Q: The target is a virulence factor domain-containing protein from the FCB group of bacteria, possibly one domain of a longer chain. The binder is a nanobody of 113 residues.
Target sequence: MIGMAEQTTYQVLYWREIPAQIRVYANSRPKSYQLPERFQLKIDRIAMEEGLANTDAYLEQWRWTDKATREGEPEKVAQQLIEELSSD
Starting nanobody: DVQLVESGGGLVQPGGSLRLSCAASESDIGSYNMAWYRQGPGEQRELVAVILILGGTFYADSVKGRFTISRDNAKNMVYLLMSNLRPEDTAVYYCNRLLWDPWGQGTQVTVSS

Modelled complex:
């Protein structure tokens, strides 16, 4: 079967500059992938140290990037992004 | 793989109260940030409440002062105490690890006059 080059639309969820989740769009539906849990713990530690635990300031800092595209199947694109974001 | 089972939903009058429960079968939920989400008819799923590993809690503005998230790590349970319920709170409520993406069945809450 002849395969076609597939483009995958994705977004990354950040808290400040710390990535936490990747969303890819497969068949018009979003599918989410988690980064390693150490990123979540880092976010939590900062929020607690800065006294953000019970304020809107914590919730307001979650941001999705603009939609972007990358060549590849959705699952493979998500794995590439996780690896890239996790290596730094 | 962790299974999270939500329960405690039902039909309630405006101004009423419900306590939702979330049972985890295998994971130590004390190791994760836990959250309640809800999805109303035709709406996107929204974050309602969060409880951090470190104990802090956060709430959506629409539920502040009415809802309380808590957990009992010894029983591996998460709770959502909902008070002063309004018709706008009608939704399927889901428990999950914060940012985690397989979802359970949820529990239906219907607030009707």
């Amino acid at each position: 079967m002849i395969g076609m080059a597939e483009q995958t639309t994705y977004q990354v969820l950040y808290w400040r500059e710390i990535p936490a989740q990747i969303r890819v769009y497969a068949n018009s539906r979003p599918k989410s992938y988690q980064l390693p849990e150490r990123f979540q713990l880092k976010i939590d530690r900062i929020a607690m140290e800065e006294g953000l635990a019970n304020t809107d300031a914590y919730l307001e800092q979650w941001r999705w990037t603009d939609k972007a595209t990358r060549e590849g199947e959705p699952e493979k694109v998500a794995q590439q992004l996780i690896e890239e974001l996790s290596s730094d | 793989d962790v299974q999270l089972v939500e329960s405690g939903g039902g039909l309630v009058q405006p101004g009423g109260s419900l306590r939702l429960s979330c049972a985890a079968s295998e994971s130590d939920i004390g190791s994760y940030n836990m959250a309640w989400y809800r999805q109303g008819p035709g709406e996107q799923r929204e974050l309602v409440a969060v409880i951090l590993i470190l104990g802090g809690t956060f709430y959506a503005d629409s539920v502040k002062g009415r809802f309380t998230i808590s957990r009992d790590n010894a029983k591996n349970m998460v709770y959502l105490l909902m008070s002063n319920l309004r018709p706008e709170d009608t939704a399927v409520y889901y428990c999950n690890r914060l940012l985690w993406d397989p979802w359970g069945q949820g529990t239906q809450v219907t607030v009707s006059s």
Where on the target does the nanobody sit, and how is a change judged?

A: The modelled site combines helix, strand and loop. Helical residues include E37, Q40, L41, D44, R45, M48, D56, Y58 and L59; strands supply L13, Q21, R23, P30 to Q34, W62 and W64; A53, N54 and T55 form a loop. So apolar and aromatic surface lies beside both acidic and basic groups. Every verdict on binding is a predicted score of the interface, and the structures are modelled too; nothing is measured. The starting nanobody has no dependable modelled placement, so its contacts can't be read. Numbering simply counts along each chain.

Q: The first trial is L52G/Y59K/L98W on the nanobody: two swaps in CDR2, one in CDR3. The old contacts are unknown. What happens?

A: Computed binding goes down, and the baseline stays as it is. The new residues have no trustworthy placement either. Glycine removes a whole side chain at 52, which may cost apolar contact, but three swaps together can't show which one matters.

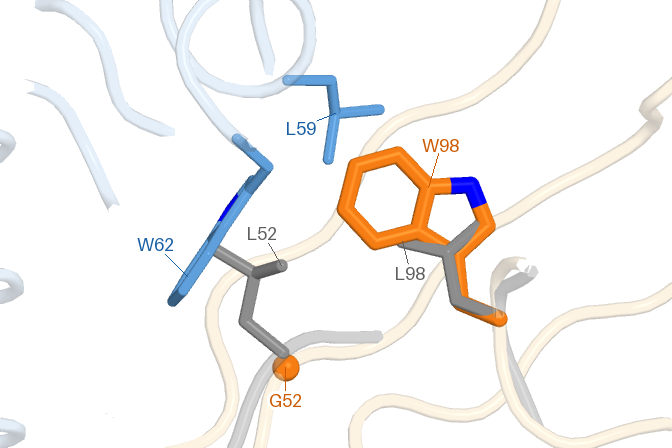
L98W/L52G in close-up: old side chains gray, new ones orange, target residues L59 and W62 blue. Here and below, any dashes link polar atoms that lie close in one sampled model; the discussion ignores those that don't recur across predictions.

Q: Next is L54T/L98K, again one CDR2 and one CDR3 position with no readable contacts beforehand.

A: Here too computed binding goes down, so neither swap is kept. Both replace an apolar leucine with something more polar, a plausible reason for the drop. No reliable pose emerges to test that, and the pair isn't separated.

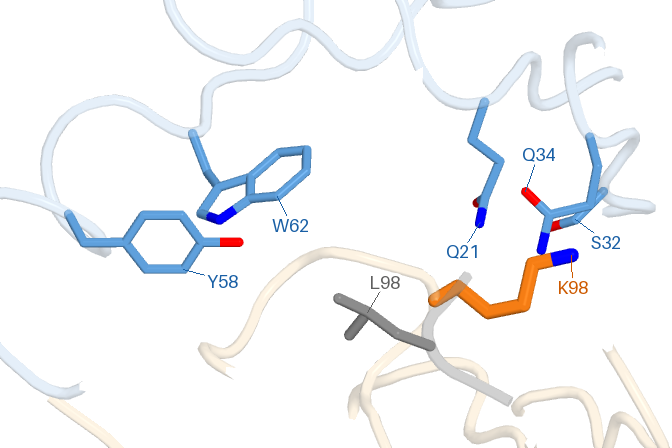
The L98K swap, with target residues Q21, S32, Q34, Y58 and W62.

Q: What about L52I/L99V? Both swaps stay apolar, and the old contacts are still unreadable.

A: Computed binding holds level, and the baseline is unchanged. Contacts do become visible: I52 rests against target D44 and M48, while V99 meets L13, Q21 and W62 and makes a backbone H-bond to Q34. Why they bring no gain isn't clear from the contacts.

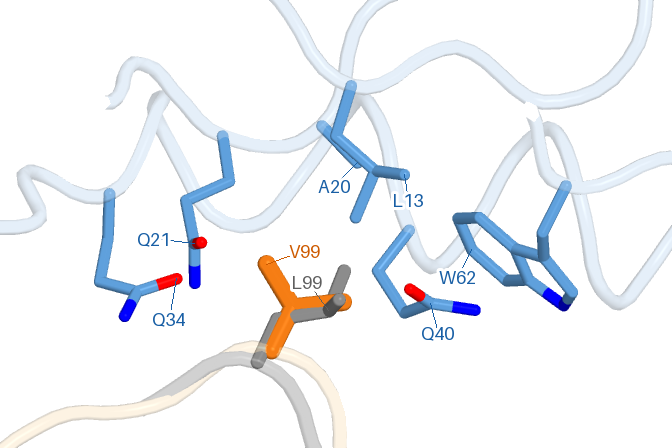
The L99V swap beside target residues L13, Q21, Q34, Q40 and W62.

Q: Then L52E/F58Y, both in CDR2. The baseline still offers no contacts to compare.

A: Computed binding goes down, and both swaps are dropped. Glutamate brings a negative charge and tyrosine adds a hydroxyl, but without a dependable pose the contacts can't explain the result or divide the blame.

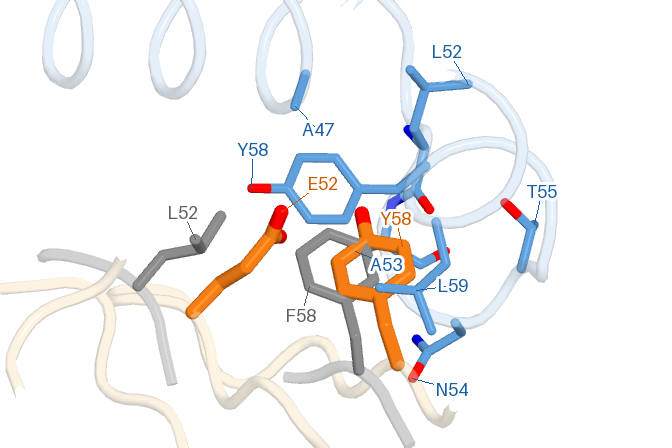
F58Y/L52E near target residues A53, N54, T55, Y58 and L59.

Q: Now F58R alone, on the same baseline. An aromatic ring in CDR2 becomes a long, positively charged chain.

A: That takes computed binding down as well, and F58 stays. The likely reason is the loss of an apolar side chain, though R58 has no reliable placement to confirm it.

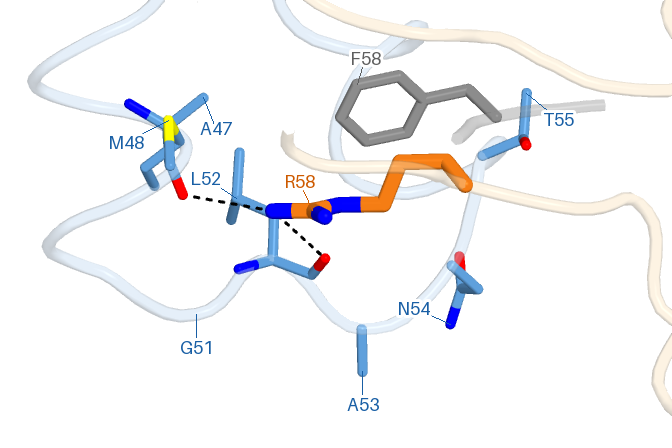
The F58R swap near target residues M48, A53, N54 and T55.

Q: L99F is also a single swap, in CDR3, where the baseline leucine has no readable contacts.

A: Computed binding goes up by a wide margin, and F99 joins the baseline. The new phenylalanine lies against target L13 and W62. Its larger aromatic side chain probably covers more of that apolar surface than leucine does.

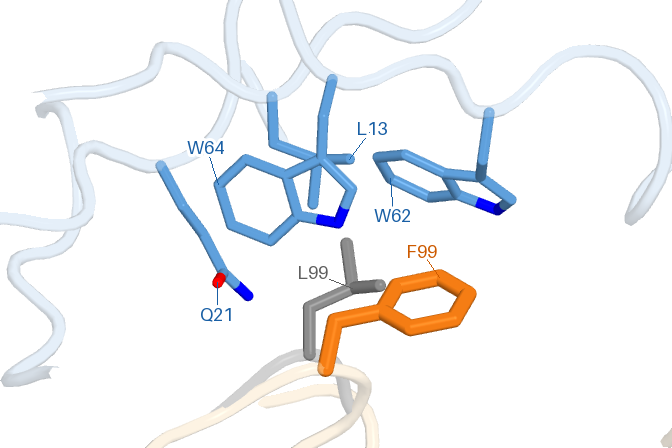
The L99F swap, with target residues L13, Q21, W62 and W64.

Q: With F99 in place, contacts can be read. L52 in CDR2 touches target Y58. What does L52A do?

A: It sends computed binding sharply down, so L52 remains. A52 makes only slight contact with D44. N33 also loses its contact with Q40, and T57 its backbone H-bond with N54. Alanine is probably too small to replace leucine's contact with Y58.

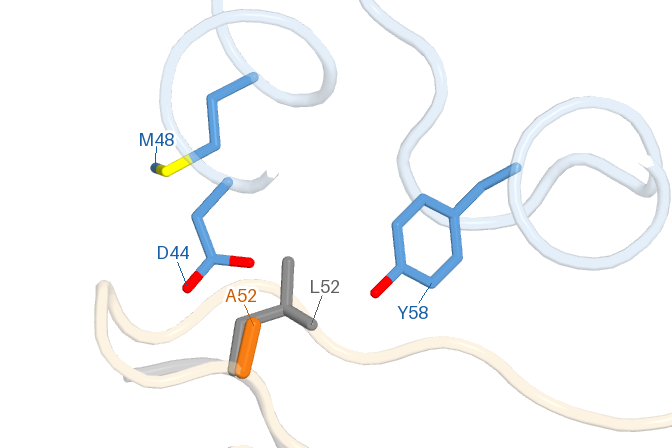
The L52A swap beside target residues D44, M48 and Y58.

Q: And L52R, at the same position, starting from the same contact with Y58?

A: Again there is a sharp fall in computed binding, and the baseline stands. R52 has no dependable pose, so the contacts don't say why. Still, the extra length of arginine evidently doesn't make up for losing leucine in this model.

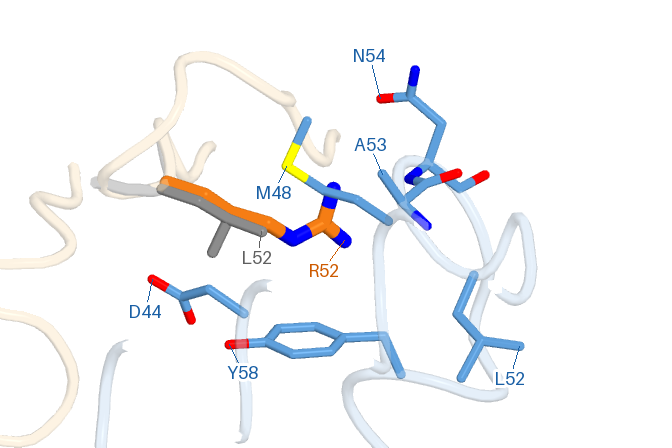
The L52R swap, with target residues D44, M48, A53, N54 and Y58.

Q: Y32Q/L98F/F99H changes CDR1 and CDR3 together. In the baseline, Y32 touches Q34; L98 touches W62 and makes a backbone H-bond to Q21; F99 touches L13 and W62.

A: Computed binding goes down, and none of the three is kept. F98 retains the old contacts and adds L59, and H99 still meets L13 and W62, but Q32 hardly reaches Q34. Losing tyrosine's ring there may contribute, though the trial can't single it out.

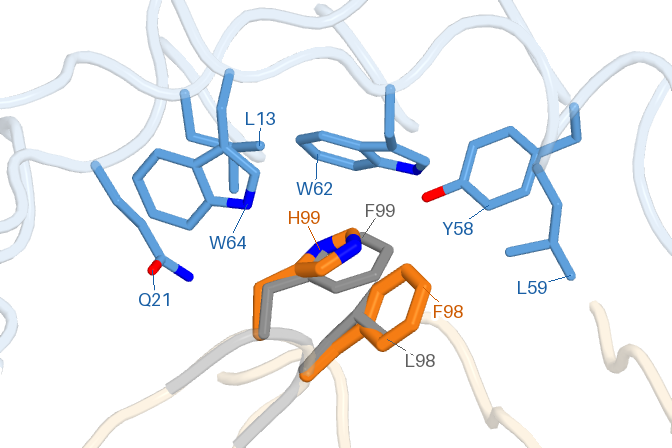
F99H/L98F beside target residues L13, Q21, Y58, L59, W62 and W64.

Q: S31N/F58R comes next. S31 in CDR1 only grazes E37, while F58 in CDR2 touches N54, T55 and L59.

A: Computed binding drops sharply, and the baseline is unchanged. R58 gains a salt bridge with D56 and keeps L59, but loses N54 and T55; N31 has no steady contact. Contacts from N33 to Q40 and from T57 to N54 vanish too. One new charge pair probably doesn't repay the lost contacts, though two swaps are involved.

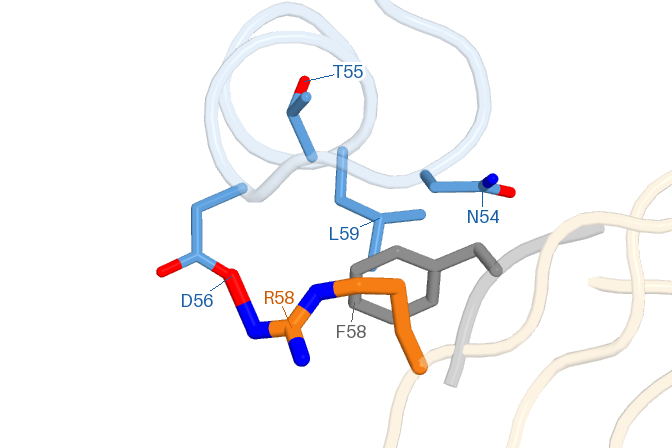
The F58R swap, with target residues N54, T55, D56 and L59.

Q: Consider N33L/L52H/F58R. The old residues touch Q40 (N33), Y58 (L52), and N54, T55 and L59 (F58).

A: This combination also pushes computed binding far down, and nothing is carried forward. None of the three new residues has a reliable placement. Two apolar side chains in CDR2 give way to more polar ones, a likely handicap, but the trial doesn't isolate any swap.

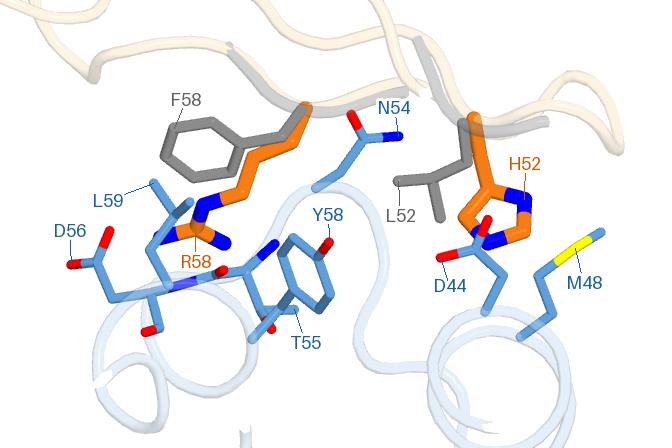
F58R/L52H near target residues D44, M48, N54, T55, D56, Y58 and L59.

Q: I53V/F58I stays within CDR2. I53 touches Q40 and L41 and makes a backbone H-bond to D44; F58 touches N54, T55 and L59.

A: Computed binding goes up, and both swaps enter the baseline. I58 keeps all three of the old contacts and adds target Y58, whereas V53 only just reaches D44. Elsewhere, L52 gains A53 and R97 an H-bond to Q34, while N33 loses Q40 and T57 loses N54. Isoleucine's apolar contacts may help, but the pair shares the credit.

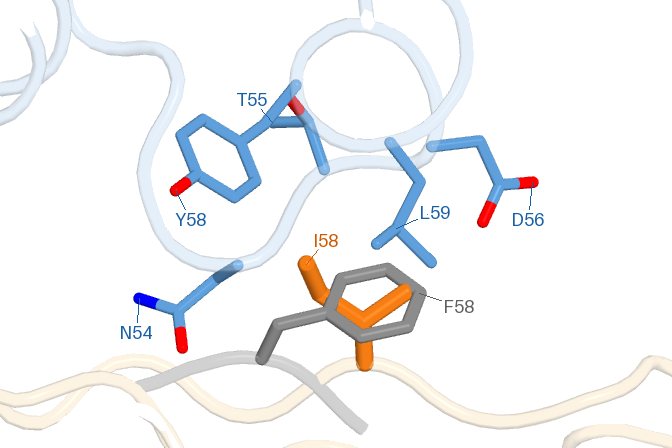
The F58I swap beside target residues N54, T55, D56, Y58 and L59.

Q: On that new baseline, L98 in CDR3 makes a backbone H-bond to Q21. The trial is L98T, by itself.

A: Computed binding falls a long way, so L98 stays. T98 has no dependable pose. Threonine is smaller and more polar than leucine, which probably suits the apolar side of this site less well.

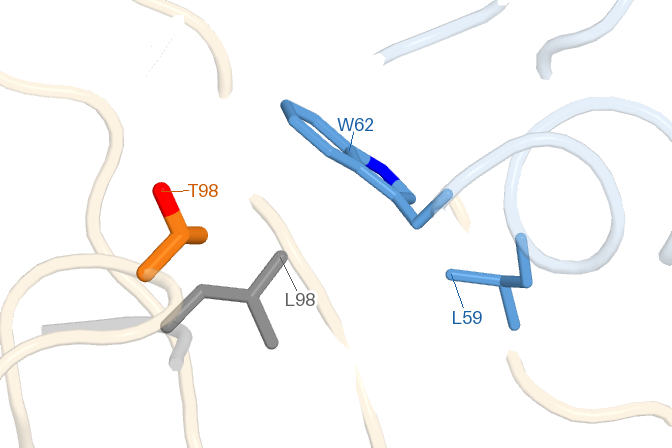
The L98T swap, with target residues L59 and W62.

Q: N33V/W100F/D101Y spans CDR1 and CDR3. N33 has an H-bond to Y58. W100 touches Q21, S32, Y33 and Q34. D101 has a salt bridge with R23, touches P30 and makes backbone H-bonds to S32.

A: Computed binding goes up, and all three join the baseline. V33 now meets Q40; F100 keeps S32, Y33 and Q34; Y101 touches R23 and P30 and keeps the backbone bonds. S31 gains an H-bond to E37, and Y32 meets Q34. Salt bridges from D101 to R23 and K64 to D56 disappear, as does R97's bond to Q34. The new contacts perhaps outweigh those losses, but no single swap can be credited.

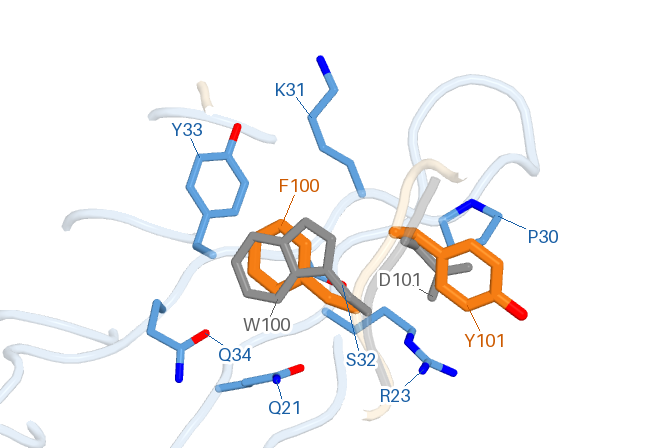
D101Y/W100F near target residues Q21, R23, P30, S32, Y33 and Q34.

Q: L52K/Y101D returns aspartate to 101. L52 touches D44, A53 and Y58; Y101 touches R23 and P30 and makes backbone H-bonds to S32.

A: Computed binding is essentially unchanged, and the baseline keeps L52 and Y101. K52 still meets A53 and Y58, with a side-chain H-bond to the backbone of A53, but leaves D44. D101 restores the salt bridge with R23 and keeps P30 and S32. Meanwhile V53 loses D44 and F99 its backbone H-bond to R23, so gains and losses may cancel.

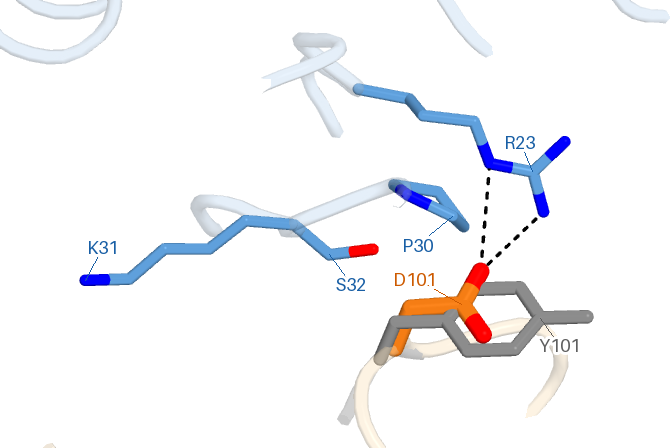
The Y101D swap beside target residues R23, P30, K31 and S32.

Q: Now T57I/Y101E. T57 in CDR2 makes a backbone H-bond to N54, and Y101 has the contacts just described for the baseline.

A: Computed binding goes up, so I57 and E101 are carried forward. I57 keeps the bond to N54. E101 keeps P30 and the backbone bonds to S32, but not the contact with R23. V53 also loses its contacts with L41 and D44, apart from a backbone H-bond to D44. These changes don't explain the rise.

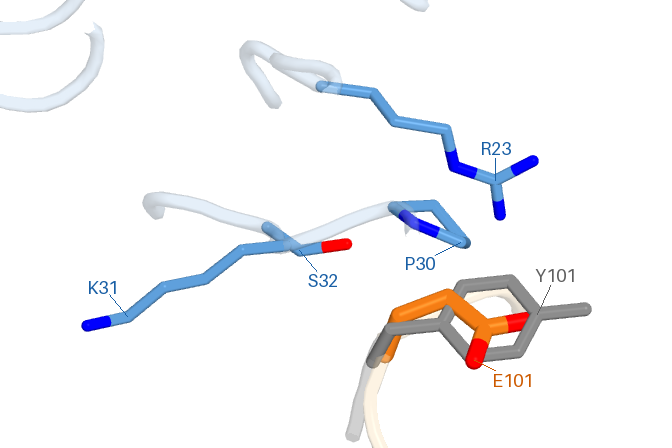
The Y101E swap, with target residues R23, P30, K31 and S32.

Q: V53T tests CDR2 alone. V53 makes that backbone H-bond to D44.

A: Computed binding stays about where it is, and V53 remains. T53 keeps the backbone bond, adds another H-bond to D44 and touches L41 and D44. L54, however, loses its own backbone H-bond to D44, which may offset the gain.

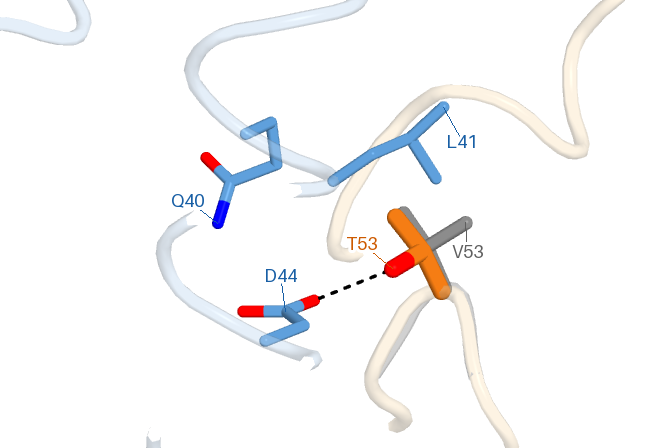
The V53T swap near target residues Q40, L41 and D44.

Q: L52N/I57S makes two CDR2 positions more polar. L52 touches D44, A53 and Y58; I57 has its backbone H-bond to N54.

A: Computed binding goes down, and neither swap is kept. N52 holds only D44, S57 keeps its backbone bond, I58 gains A53, and L54 loses its backbone bond to D44. Asparagine's smaller, polar side chain probably serves Y58 less well, though S57 may also matter.

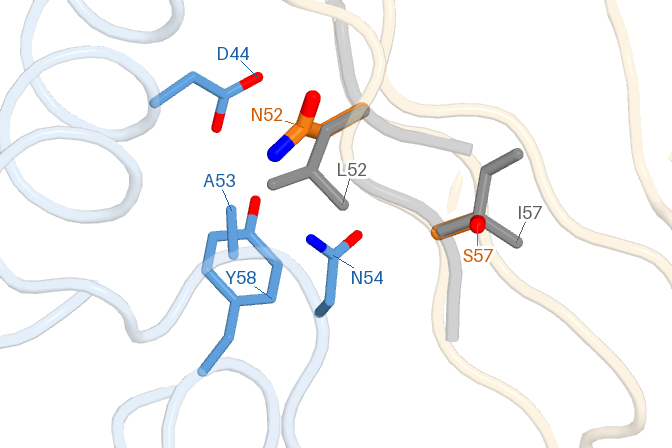
L52N/I57S beside target residues D44, A53, N54 and Y58.

Q: V53E/L98Q pairs CDR2 with CDR3. V53 has the backbone H-bond to D44; L98 has one to Q21 and also touches W62.

A: Computed binding falls steeply, and the baseline holds. Neither new residue has a reliable pose. Glutamate near D44 would place two negative charges close together, a likely penalty, but L98Q could be just as important.

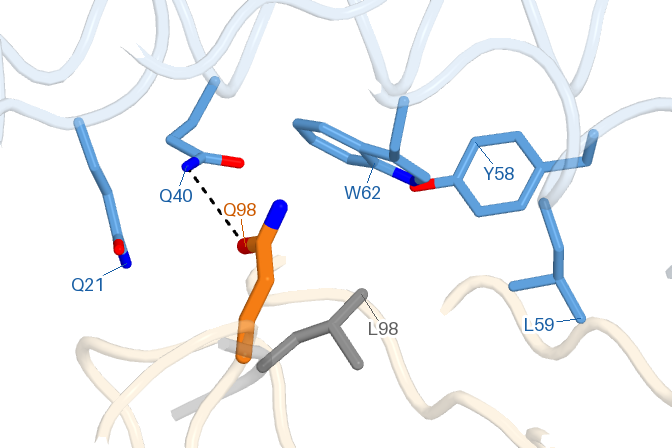
The L98Q swap, with target residues Q21, Q40, Y58, L59 and W62.

Q: Which design comes out on top overall?

A: It is the baseline set by T57I/Y101E. It carries N33V, I53V, T57I, F58I, L99F, W100F and D101E relative to the start, and its computed binding is far higher, with a confident modelled interface.
Best design: DVQLVESGGGLVQPGGSLRLSCAASESDIGSYVMAWYRQGPGEQRELVAVILVLGGIIYADSVKGRFTISRDNAKNMVYLLMSNLRPEDTAVYYCNRLFFEPWGQGTQVTVSS

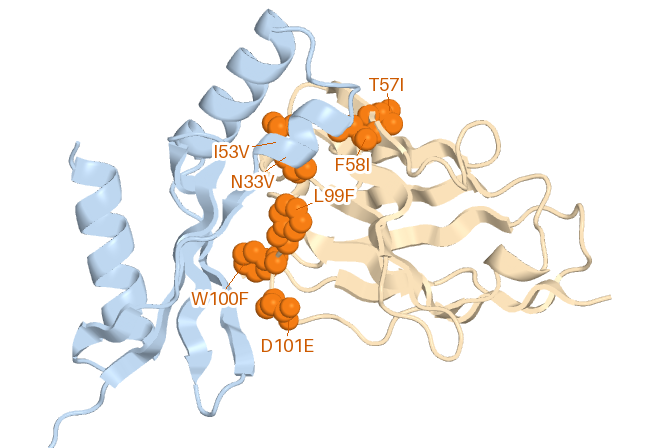
The whole final complex, target pale blue and nanobody pale orange, with side chains that differ from the start as orange spheres.

Q: So what does this target want from a binder?

A: The predictions favor an apolar core with backbone H-bonds around it. In CDR3, position 99 wants a large aromatic: phenylalanine against L13 and W62 is the clearest single gain. Position 98 wants leucine, since threonine alone costs a lot and every other replacement falls in combination. F100 lies along Q21, S32 and Y33. Position 101 tolerates aspartate, tyrosine or glutamate while its backbone holds S32, so a salt bridge to R23 seems optional.

In CDR2, leucine at 52 is the safest choice beside D44, A53 and Y58. Alanine and arginine each fail alone, though lysine holds level when paired with Y101D. L54 meets L41, D44, R45 and M48, and its only replacement, threonine, is tested alongside L98K. Position 58 favors apolar isoleucine against N54, T55, Y58 and L59; arginine lowers computed binding alone and in combinations. Position 53 accepts valine or threonine, but glutamate near D44 looks risky. I57 arrives in a winning pair, so its own value is unsettled.

In CDR1, S31, Y32 and V33 reach E37, Q34 and Q40, with V33's share of the gain unproven. Above all, avoid trading the central apolar side chains for polar or charged ones just to gain a single new bond.